# Changing a nanobody's interface with a galectin

The starting design is a nanobody (VHH) modelled against a galectin from Diprotodontia. Its three binding loops, CDR1, CDR2 and CDR3, lie across the target's β-strands. All structures and binding effects described here are computed estimates that only experiments could confirm.

Target sequence: MAQPIAAYDMNLTQGAFIRIAGDILPDARHFSIDIGEDNSNFALHFNARFNYLGSHHVIICNTKRGDYFGRERKMKHFPFQRGARTEIFIAFDERFFVVKLHDGFVFSFLNRTDTERINYVGTHGDIAVRSLGFE

Starting design: QVQLQESGGGLVQPGGSLRLSCAASGFTGSAILMSWVRQAPGEGREWVSSIEVNDGDTYYADSVKGRFTIARDNVKNTLYLLMDSLKSDDTAVYYCARLVFGPGPGPKRYWGQGTQVTVSS

Predicted structure:
Amino acid sequence: MAQPIAAYDMNLTQGAFIRIAGDILPDARHFSIDIGEDNSNFALHFNARFNYLGSHHVIICNTKRGDYFGRERKMKHFPFQRGARTEIFIAFDERFFVVKLHDGFVFSFLNRTDTERINYVGTHGDIAVRSLGFE
Amino acid sequence: QVQLQESGGGLVQPGGSLRLSCAASGFTGSAILMSWVRQAPGEGREWVSSIEVNDGDTYYADSVKGRFTIARDNVKNTLYLLMDSLKSDDTAVYYCARLVFGPGPGPKRYWGQGTQVTVSS
């Protein structure tokens, strides 16, 4: 596992976006990007799974409130490769997070919460983050 | 240059139906998400419905689920909102919105001019 990265008190509002650039570990099982109010409350949990929790080569998106995840949304597209460099853009727009992957694929995820601001961004698992940018 | 133009609003009785249209022109980037948002007099904007361009998945506010249907026609570059079982609470100006990745660093959101829907007996 690579060292987790976290940013707090971001106060990102509509129209803001986050850029995550990093290197996926050679033996990666999974990594996640978490966006929300704090480290326990994620409006978006983005989890790329190479082989993790019974999933293989799939992106799982969800919402977490305290200790509880909601209903998973599985993305069919998986462009990540072990040992490769990647870049992920996440925009916060109205009721949706919009994710652009390094290969140009784009999808959206409904913000199931009442939050209008993003105060927390964190990364976990098998990605070594090189930069975390905000606009 | 870029333009979203709504049409199809009007006066209707409770229980009636309307179809809103939103024609798009001048866009050079790919749409990601298309939405309807409404604003009643003296109130803030309320999200109504969205459709994802890539997957075709649709989403609705609880207040309109089962009564409204979002749809698109990619050939005509037009977004629709089919509104059935209209109530007085649906009275508002309805705006379409489009989220687009253009040549800039991130996606941009564009709004139409709005079309008035009035539900009264």
């Amino acid at each position: 596992m690579a060292q987790p990265i976290a940013a707090y008190d971001m106060n990102l509002t509509q129209g803001a976006f986050i850029r995550i650039a990093g290197d996926i570990l050679p033996d990666a099982r999974h990594f996640s990007i978490d966006i929300g109010e704090d480290n326990s409350n994620f409006a978006l949990h983005f989890n790329a799974r190479f082989n993790y929790l019974g999933s293989h080569h799939v992106i799982i998106c969800n919402t977490k409130r305290g200790d509880y995840f909601g209903r998973e949304r599985k993305m069919k597209h998986f462009p990540f490769q072990r040992g490769a460099r990647t870049e992920i853009f996440i925009a916060f727009d109205e009721r949706f997070f919009v994710v652009k992957l390094h290969d140009g694929f784009v999808f959206s995820f409904l913000n199931r919460t009442d939050t209008e601001r993003i105060n927390y961004v964190g990364t976990h698992g098998d990605i070594a983050v090189r930069s975390l940018g905000f606009e | 240059q870029v333009q979203l133009q709504e049409s199809g609003g009007g006066l209707v009785q409770p229980g009636g139906s309307l179809r809103l249209s939103c024609a798009a022109s001048g866009f050079t980037g790919s749409a990601i998400l298309m939405s309807w948002v409404r604003q009643a007099p003296g109130e803030g904007r309320e999200w109504v419905s969205s459709i994802e361009v890539n997957d075709g998945d649709t989403y609705y506010a609880d207040s309109v689920k089962g009564r409204f249907t979002i749809a698109r026609d990619n050939v005509k570059n037009t977004l629709y909102l089919l509104m059935d079982s209209l109530k007085s609470d649906d009275t508002a100006v309805y705006y379409c919105a489009r989220l687009v990745f253009g040549p800039g660093p991130g996606p941009k959101r564009y709004w139409g001019q709005g079309t008035q829907v009035t539900v009264s007996s």

Numbering is sequential along each chain, rather than by an antibody scheme. Binder Ile32, Leu33, Leu99 and Phe101 cover a nonpolar patch around target Phe96, Val98 and Val106. Salt bridges flank it, joining binder Glu52 and Asp55 to target Arg73, and binder Arg109 to target Asp93 and Glu94. Each trial starts from the best design so far and is compared with it; only changes that improve on it are carried forward.

1. The changes p.Ser50Gly in CDR2 and p.Leu99Ser in CDR3 rank far worse. Beforehand, binder Ser50 rests against target Phe96, and binder Leu99 against target Asp93 and Val98. Afterwards, the nanobody cannot be placed reliably, so its new contacts are unknown. Shrinking both side chains probably hollows out the interface, though their effects cannot be separated.

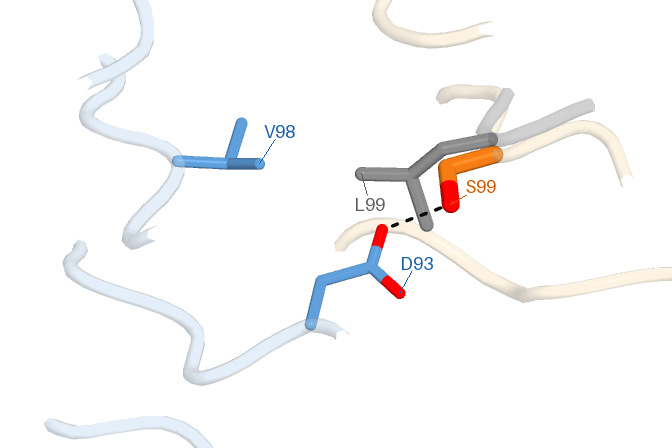
Binder p.Leu99Ser beside target Asp93 and Val98, with the old side chain gray, the new one orange and target residues blue. These views use one predicted model apiece and draw its polar contacts as dashes; the text goes by what most predictions agree on, which may be fewer bonds.

2. With p.Ile32Pro in CDR1 and p.Gly106Arg in CDR3, the design is more likely to bind, by the model. Proline keeps isoleucine's contacts with target Val98 and Val106 and adds Phe107. Where glycine only grazes target Phe17, arginine forms a salt bridge with target Glu135. Hydrogen bonds also appear from binder Glu52 to the target Ser108 backbone, and from the binder Gly102 backbone to target Lys100. A stiffer CDR1 and the new charge pair may both contribute, and both changes are kept.

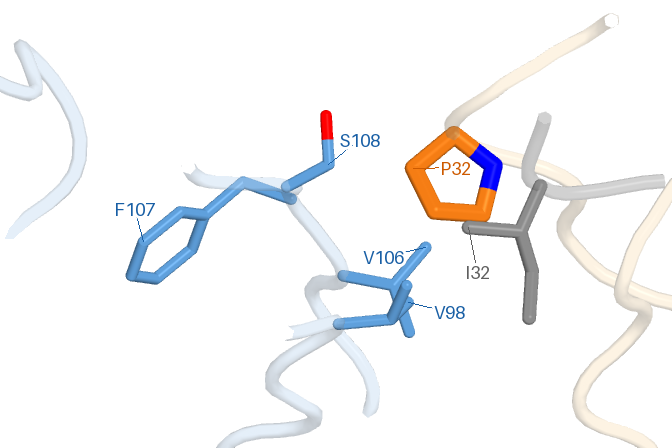
Binder p.Ile32Pro with target Val98, Val106, Phe107 and Ser108.

3. Combining p.Ser30Glu in CDR1 with p.Tyr59Leu in CDR2 is expected to hurt. Glutamate largely gives up serine's contact with target Val106. Leucine still meets target Phe96 and Leu110 but, lacking a hydroxyl, loses tyrosine's hydrogen bond to target Arg73. Binder Glu52 also stops hydrogen bonding to target Ser108, suggesting a disturbed polar network around CDR2.

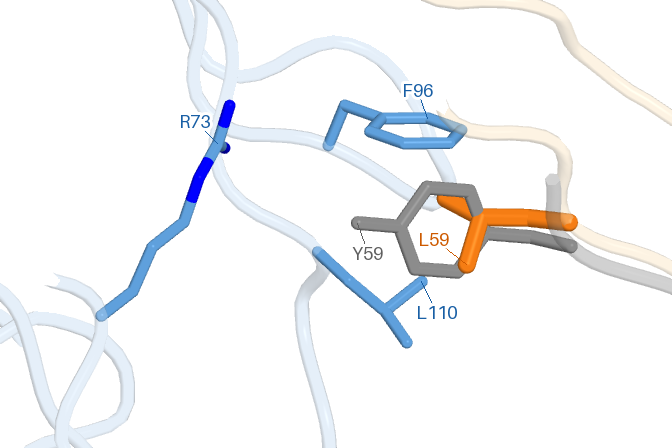
Binder p.Tyr59Leu with target Arg73, Phe96 and Leu110.

4. For p.Leu99Phe and p.Pro107Thr, both in CDR3, the predicted effect is negative. Phenylalanine reaches target Asp93 and Val98 just as leucine does, so its bulk wins no new partner. Threonine loses proline's contact with target Phe17 and only brushes Ala91. Crowding or a looser loop could outweigh the contact that binder Phe101 gains with target Phe89.

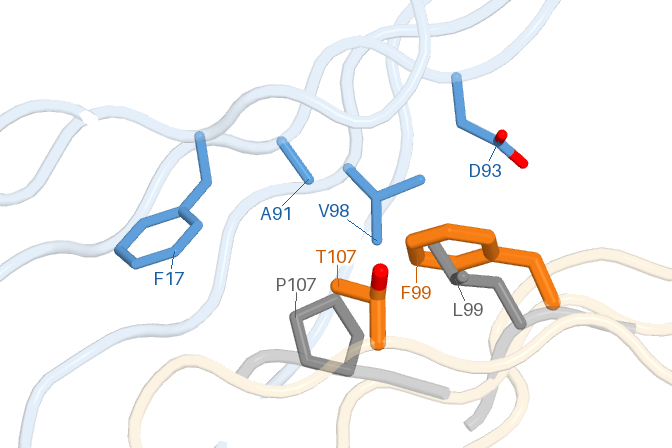
Binder p.Leu99Phe and p.Pro107Thr with target Phe17, Ala91, Asp93 and Val98.

5. Pairing p.Leu33Val in CDR1 with p.Asp57Tyr in CDR2 leaves the ranking about the same. Valine preserves leucine's contacts with target Phe96 and Ser108, while tyrosine lies against target Arg73 in place of aspartate's salt bridge. Binder Trp47, in the framework, leaves target Phe96, and binder Glu52 loses its bond to the target Ser108 backbone. Neither change is carried forward from this trial.

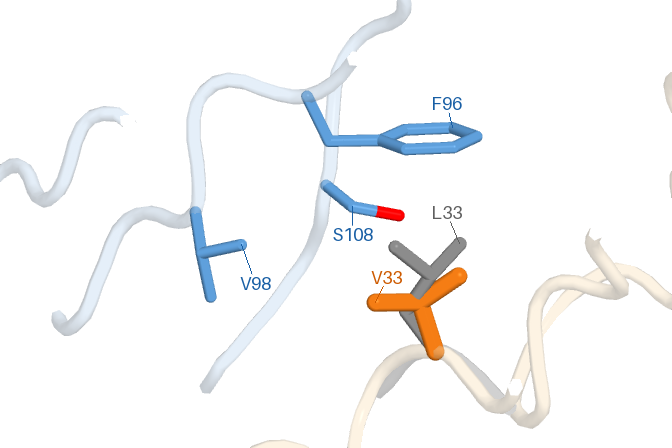
Binder p.Leu33Val with target Phe96, Val98 and Ser108.

6. When p.Leu33Val accompanies p.Pro105His in CDR3, the design ranks better. Valine again keeps its partners. Histidine gives up proline's contact with target Phe17, stays against Phe89 and adds a hydrogen bond to target Lys100. Binder Leu99 also reaches target Ala91, although some CDR2 hydrogen bonds are lost. A polar ring plausibly suits a spot where aromatic and charged side chains meet, but histidine is not tested alone. Both changes are kept.

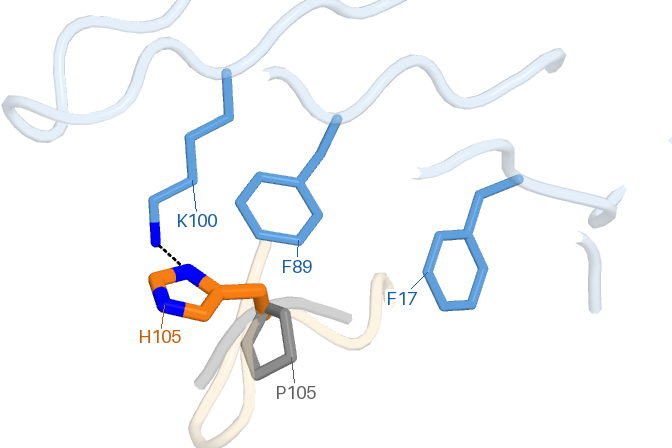
Binder p.Pro105His with target Phe17, Phe89 and Lys100.

7. Together, p.Ser30Ile in CDR1 and p.Arg109Lys in CDR3 are expected to help. Isoleucine, like serine, only skims target Val106. Lysine retains arginine's salt bridges to target Asp93 and Glu94, with its close packing shifted from Glu94 to Asp93. These small differences do not explain the gain. Both changes enter the best design so far.

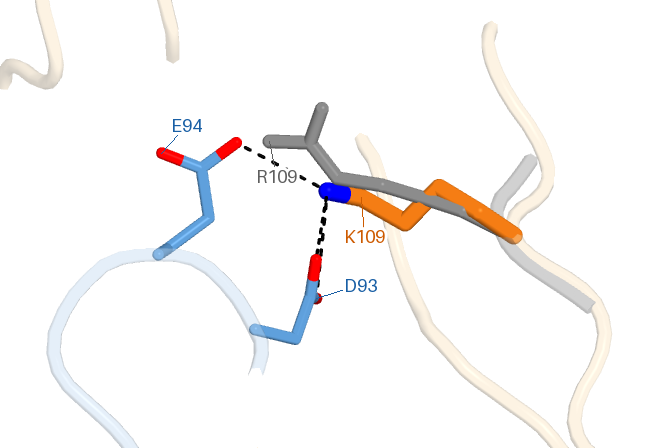
Binder p.Arg109Lys with target Asp93 and Glu94.

8. The CDR3 changes p.Phe101Leu and p.Pro107Val make binding less likely, by the model. Phenylalanine spans target Phe17, Phe89, Val98 and Lys100, whereas leucine meets Lys100 and Val106. Valine keeps proline's contact with target Ala91 but exchanges Phe17 for Val98. Binder His105 and Arg106 move onto target Phe17, apparently without making up for the lost aromatic packing and the lost bond from His105 to target Lys100.

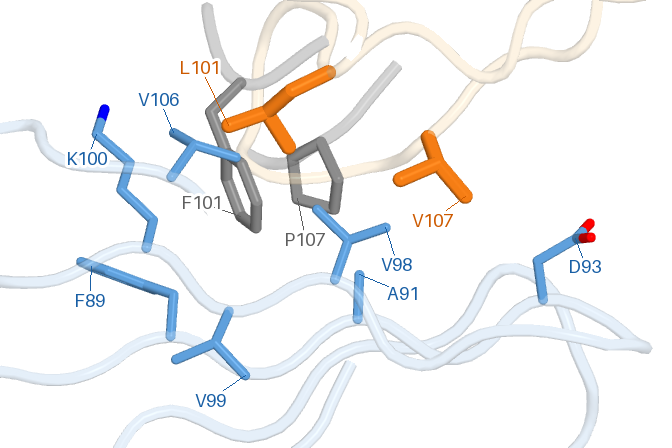
Binder p.Phe101Leu and p.Pro107Val with target residues including Phe89, Ala91, Val98, Lys100 and Val106.

9. With p.Asn54Thr in CDR2 and p.Pro107Val, the design ranks far worse. Asparagine hydrogen bonds to the backbone of target Val106, a residue that threonine scarcely reaches. Valine stays on target Ala91 but again leaves Phe17. Binder Pro32, Val33 and Leu99 also lose contacts, so the disturbance seems to spread across the interface.

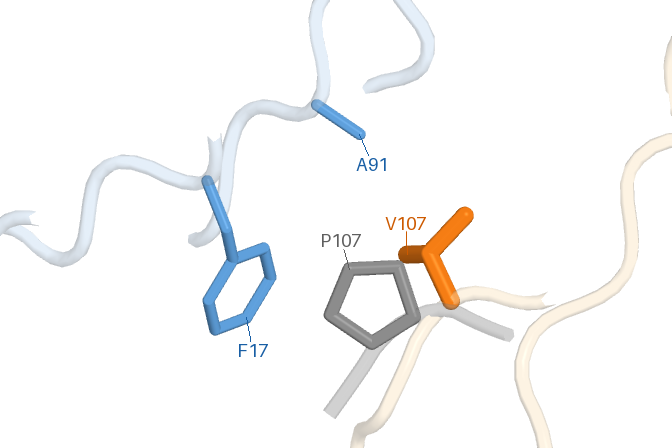
Binder p.Pro107Val with target Phe17 and Ala91.

10. The predicted effect of p.Gly29Asp in CDR1 with p.Phe101Leu is strongly negative. Leucine holds target Val98 and Lys100 but loses the rings of Phe17 and Phe89. Binder position 29 has no lasting contact with the target as either residue, so direct contacts do not explain why the drop exceeds that in trial 8. Glycine may permit a loop shape that aspartate disfavors.

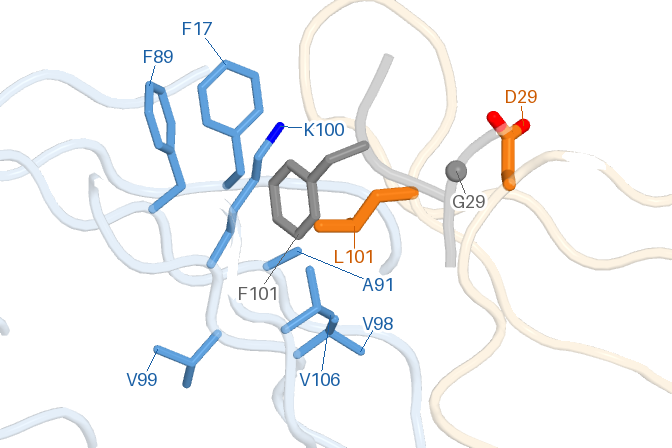
Binder p.Phe101Leu and p.Gly29Asp with target residues including Phe17, Phe89, Val98 and Lys100.

11. Bringing p.Asn54Thr and p.Phe101Leu together is expected to hurt greatly. Threonine again loses the hydrogen bond to the target Val106 backbone, and leucine meets only target Val98 and Val106. Both pairings containing p.Asn54Thr fall further than their partner changes do together in trial 8, which suggests that threonine carries a substantial cost.

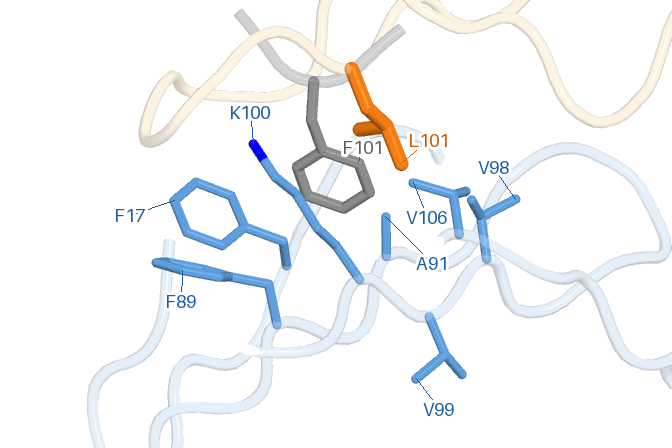
Binder p.Phe101Leu with target residues including Phe17, Phe89, Val98 and Val106.

12. A design carrying p.Phe101Leu and p.Gly104Asp in CDR3 ranks worse. Neither glycine nor aspartate engages the target steadily. Leucine lies against target Val98, Lys100 and Val106, once more missing Phe17 and Phe89. That recurring loss suggests that binder position 101 needs its aromatic ring to reach the target's rings, although leucine is always accompanied by another change.

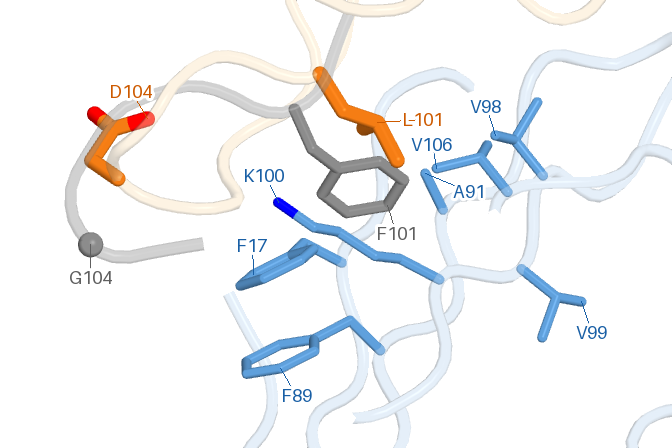
Binder p.Phe101Leu and p.Gly104Asp with target residues including Phe17, Phe89, Val98, Lys100 and Val106.

13. After p.Asn54Ser and p.Asp55Tyr in CDR2, the nanobody is less likely to bind, by the model. Serine preserves the hydrogen bond to the target Val106 backbone. Tyrosine trades aspartate's salt bridge with target Arg73 for contact with Met75. Binder Asp57 takes up pairing with that arginine, but binder Glu52 loses its bond to target Ser108. The rearranged network appears to be a poorer fit.

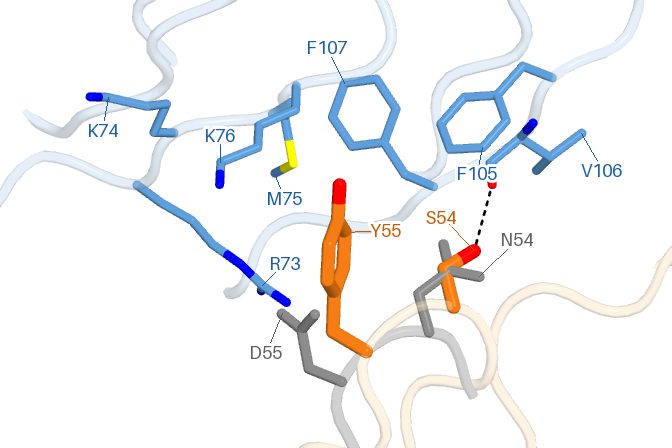
Binder p.Asp55Tyr and p.Asn54Ser with target residues including Arg73, Met75 and Val106.

14. Introducing p.Glu52Tyr in CDR2 and p.Leu99His in CDR3 has a strongly negative predicted effect. Glutamate links target Arg73 and Ser108, and leucine nestles among target Ala91, Asp93 and Val98; with both replaced, no dependable arrangement of the complex emerges. Losing the charge pair, or forcing a polar ring into the leucine's site, could each be responsible.

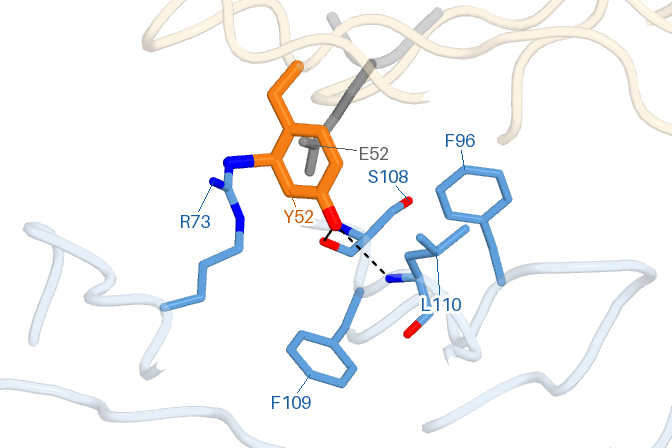
Binder p.Glu52Tyr with target residues including Arg73, Phe96 and Ser108.

15. With p.Asp55Gln in CDR2 and p.His105Glu in CDR3, the predicted effect is roughly neutral. Glutamine loses the salt bridge to target Arg73. Glutamate remains against target Phe89 and replaces histidine's bond to target Lys100 with a salt bridge to Arg19, though it approaches the like charge of target Glu87. The backbones of binder Gly102 and Gly104 now bond to target Lys100. Gains and losses may cancel, and neither change is kept.

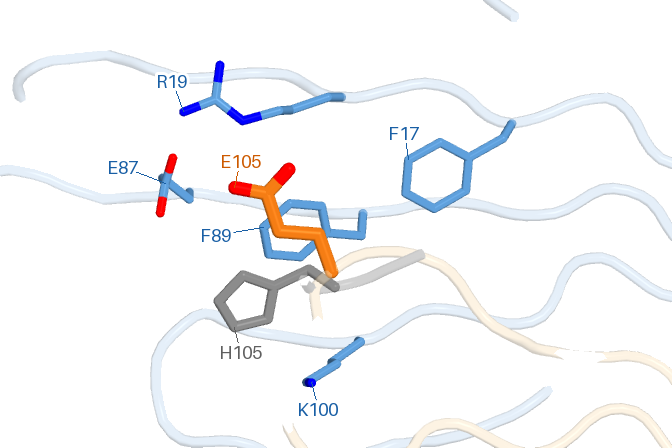
Binder p.His105Glu with target Phe17, Arg19, Glu87, Phe89 and Lys100.

16. The combination of p.Tyr59Arg in CDR2 and p.Lys109Asn in CDR3 makes binding much less likely, by the model. Arginine keeps tyrosine's contact with target Leu110 but loses Phe96. Neutral asparagine offers a hydrogen bond to target Asp93 in place of lysine's salt bridges to Asp93 and Glu94. Losing aromatic packing and charge pairing at once probably accounts for the large drop.

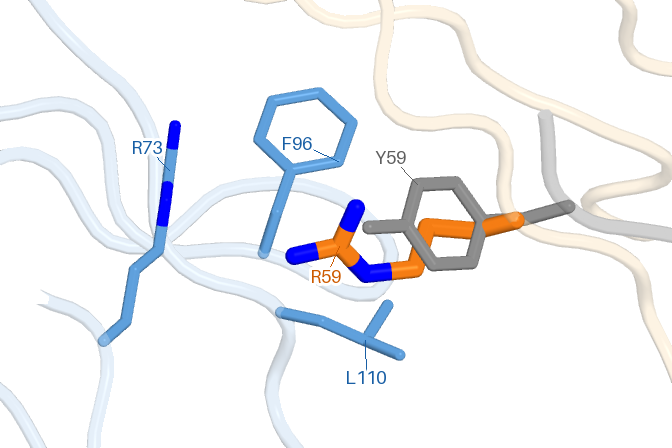
Binder p.Tyr59Arg with target Arg73, Phe96 and Leu110.

17. Making p.Pro32Val in CDR1 alongside p.His105Gly in CDR3 is expected to hurt. Valine retains proline's contacts with target Val98, Val106 and Phe107, but not Ser108. Glycine has no side chain to lay against target Phe89 or bond to Lys100, and binder Phe101 also slips off target Phe89. Both changes may additionally make their loops more flexible.

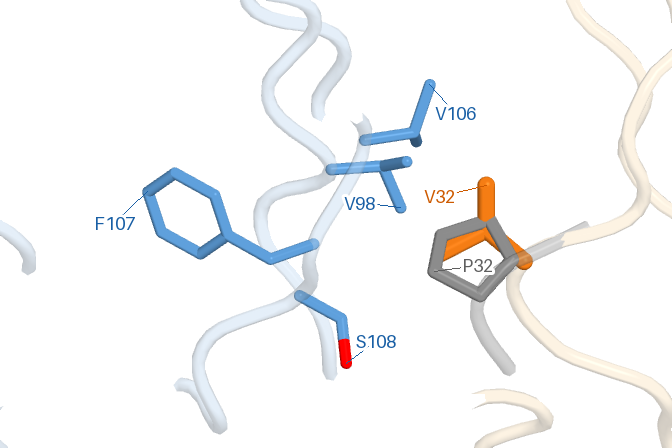
Binder p.Pro32Val with target Val98, Val106, Phe107 and Ser108.

18. The design with p.Val33Glu in CDR1 and p.Glu52Asp in CDR2 ranks worse. The shorter Asp52 preserves the binder's salt bridge to target Arg73 and hydrogen bond to Ser108. Binder Glu33 still meets target Phe96 and Ser108 but brings a negative charge close to target Asp93. Repulsion there is a plausible cause, although neither change is isolated.

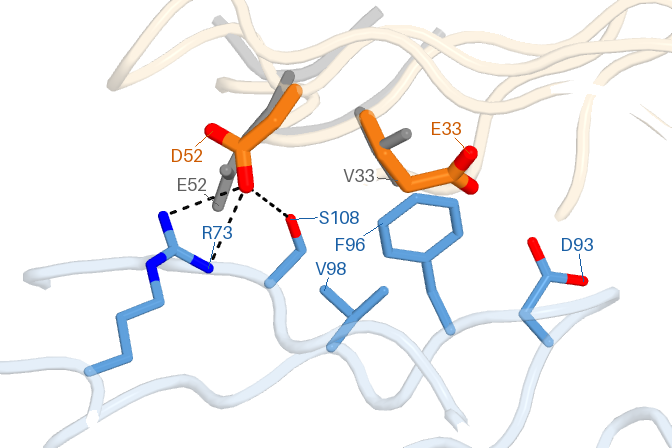
Binder p.Val33Glu and p.Glu52Asp with target Arg73, Asp93, Phe96, Val98 and Ser108.

The best design overall comes from trial 7 and carries p.Ser30Ile, p.Ile32Pro, p.Leu33Val, p.Pro105His, p.Gly106Arg and p.Arg109Lys. It ranks far better than the starting design, and its interface is predicted with confidence.

Final design: QVQLQESGGGLVQPGGSLRLSCAASGFTGIAPVMSWVRQAPGEGREWVSSIEVNDGDTYYADSVKGRFTIARDNVKNTLYLLMDSLKSDDTAVYYCARLVFGPGHRPKKYWGQGTQVTVSS

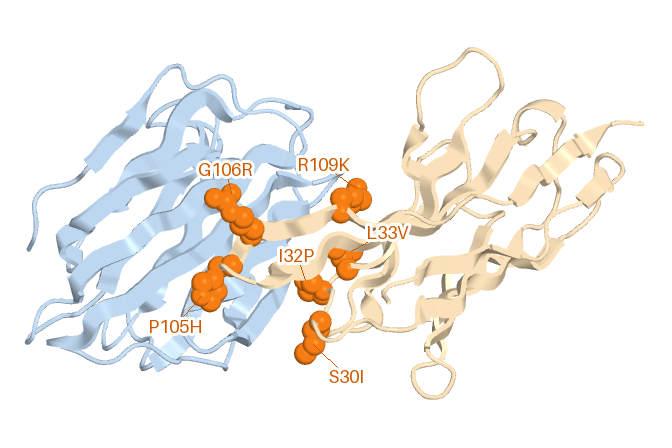
The whole final complex, with the target pale blue, the binder pale orange and side chains that differ from the start as orange spheres.

Against this target, the predictions favor a closely fitted nonpolar center, although every preference is inferred from paired changes. Binder Pro32, Val33 and Leu99 supply compact side chains over target Phe96, Val98 and Val106. Rings are favored around them: binder Tyr59 against target Phe96 and Leu110, binder Phe101 against target Phe17 and Phe89, and binder Pro107 against target Phe17 and Ala91.

At the rim, the predictions favor complementary charges: acids at binder positions 52 and 55 for target Arg73, arginine at binder 106 for target Glu135, and lysine at binder 109 for target Asp93 and Glu94. Binder 54 suits a side chain that can hydrogen bond to the target Val106 backbone, and binder 105 a polar one that still reaches target Phe89. Positions 55 and 105 show some latitude when changed together. The predictions disfavor designs that replace binder Leu99, remove the ring at 101, put threonine at 54, neutralize 109, or place an acid at 33 near target Asp93.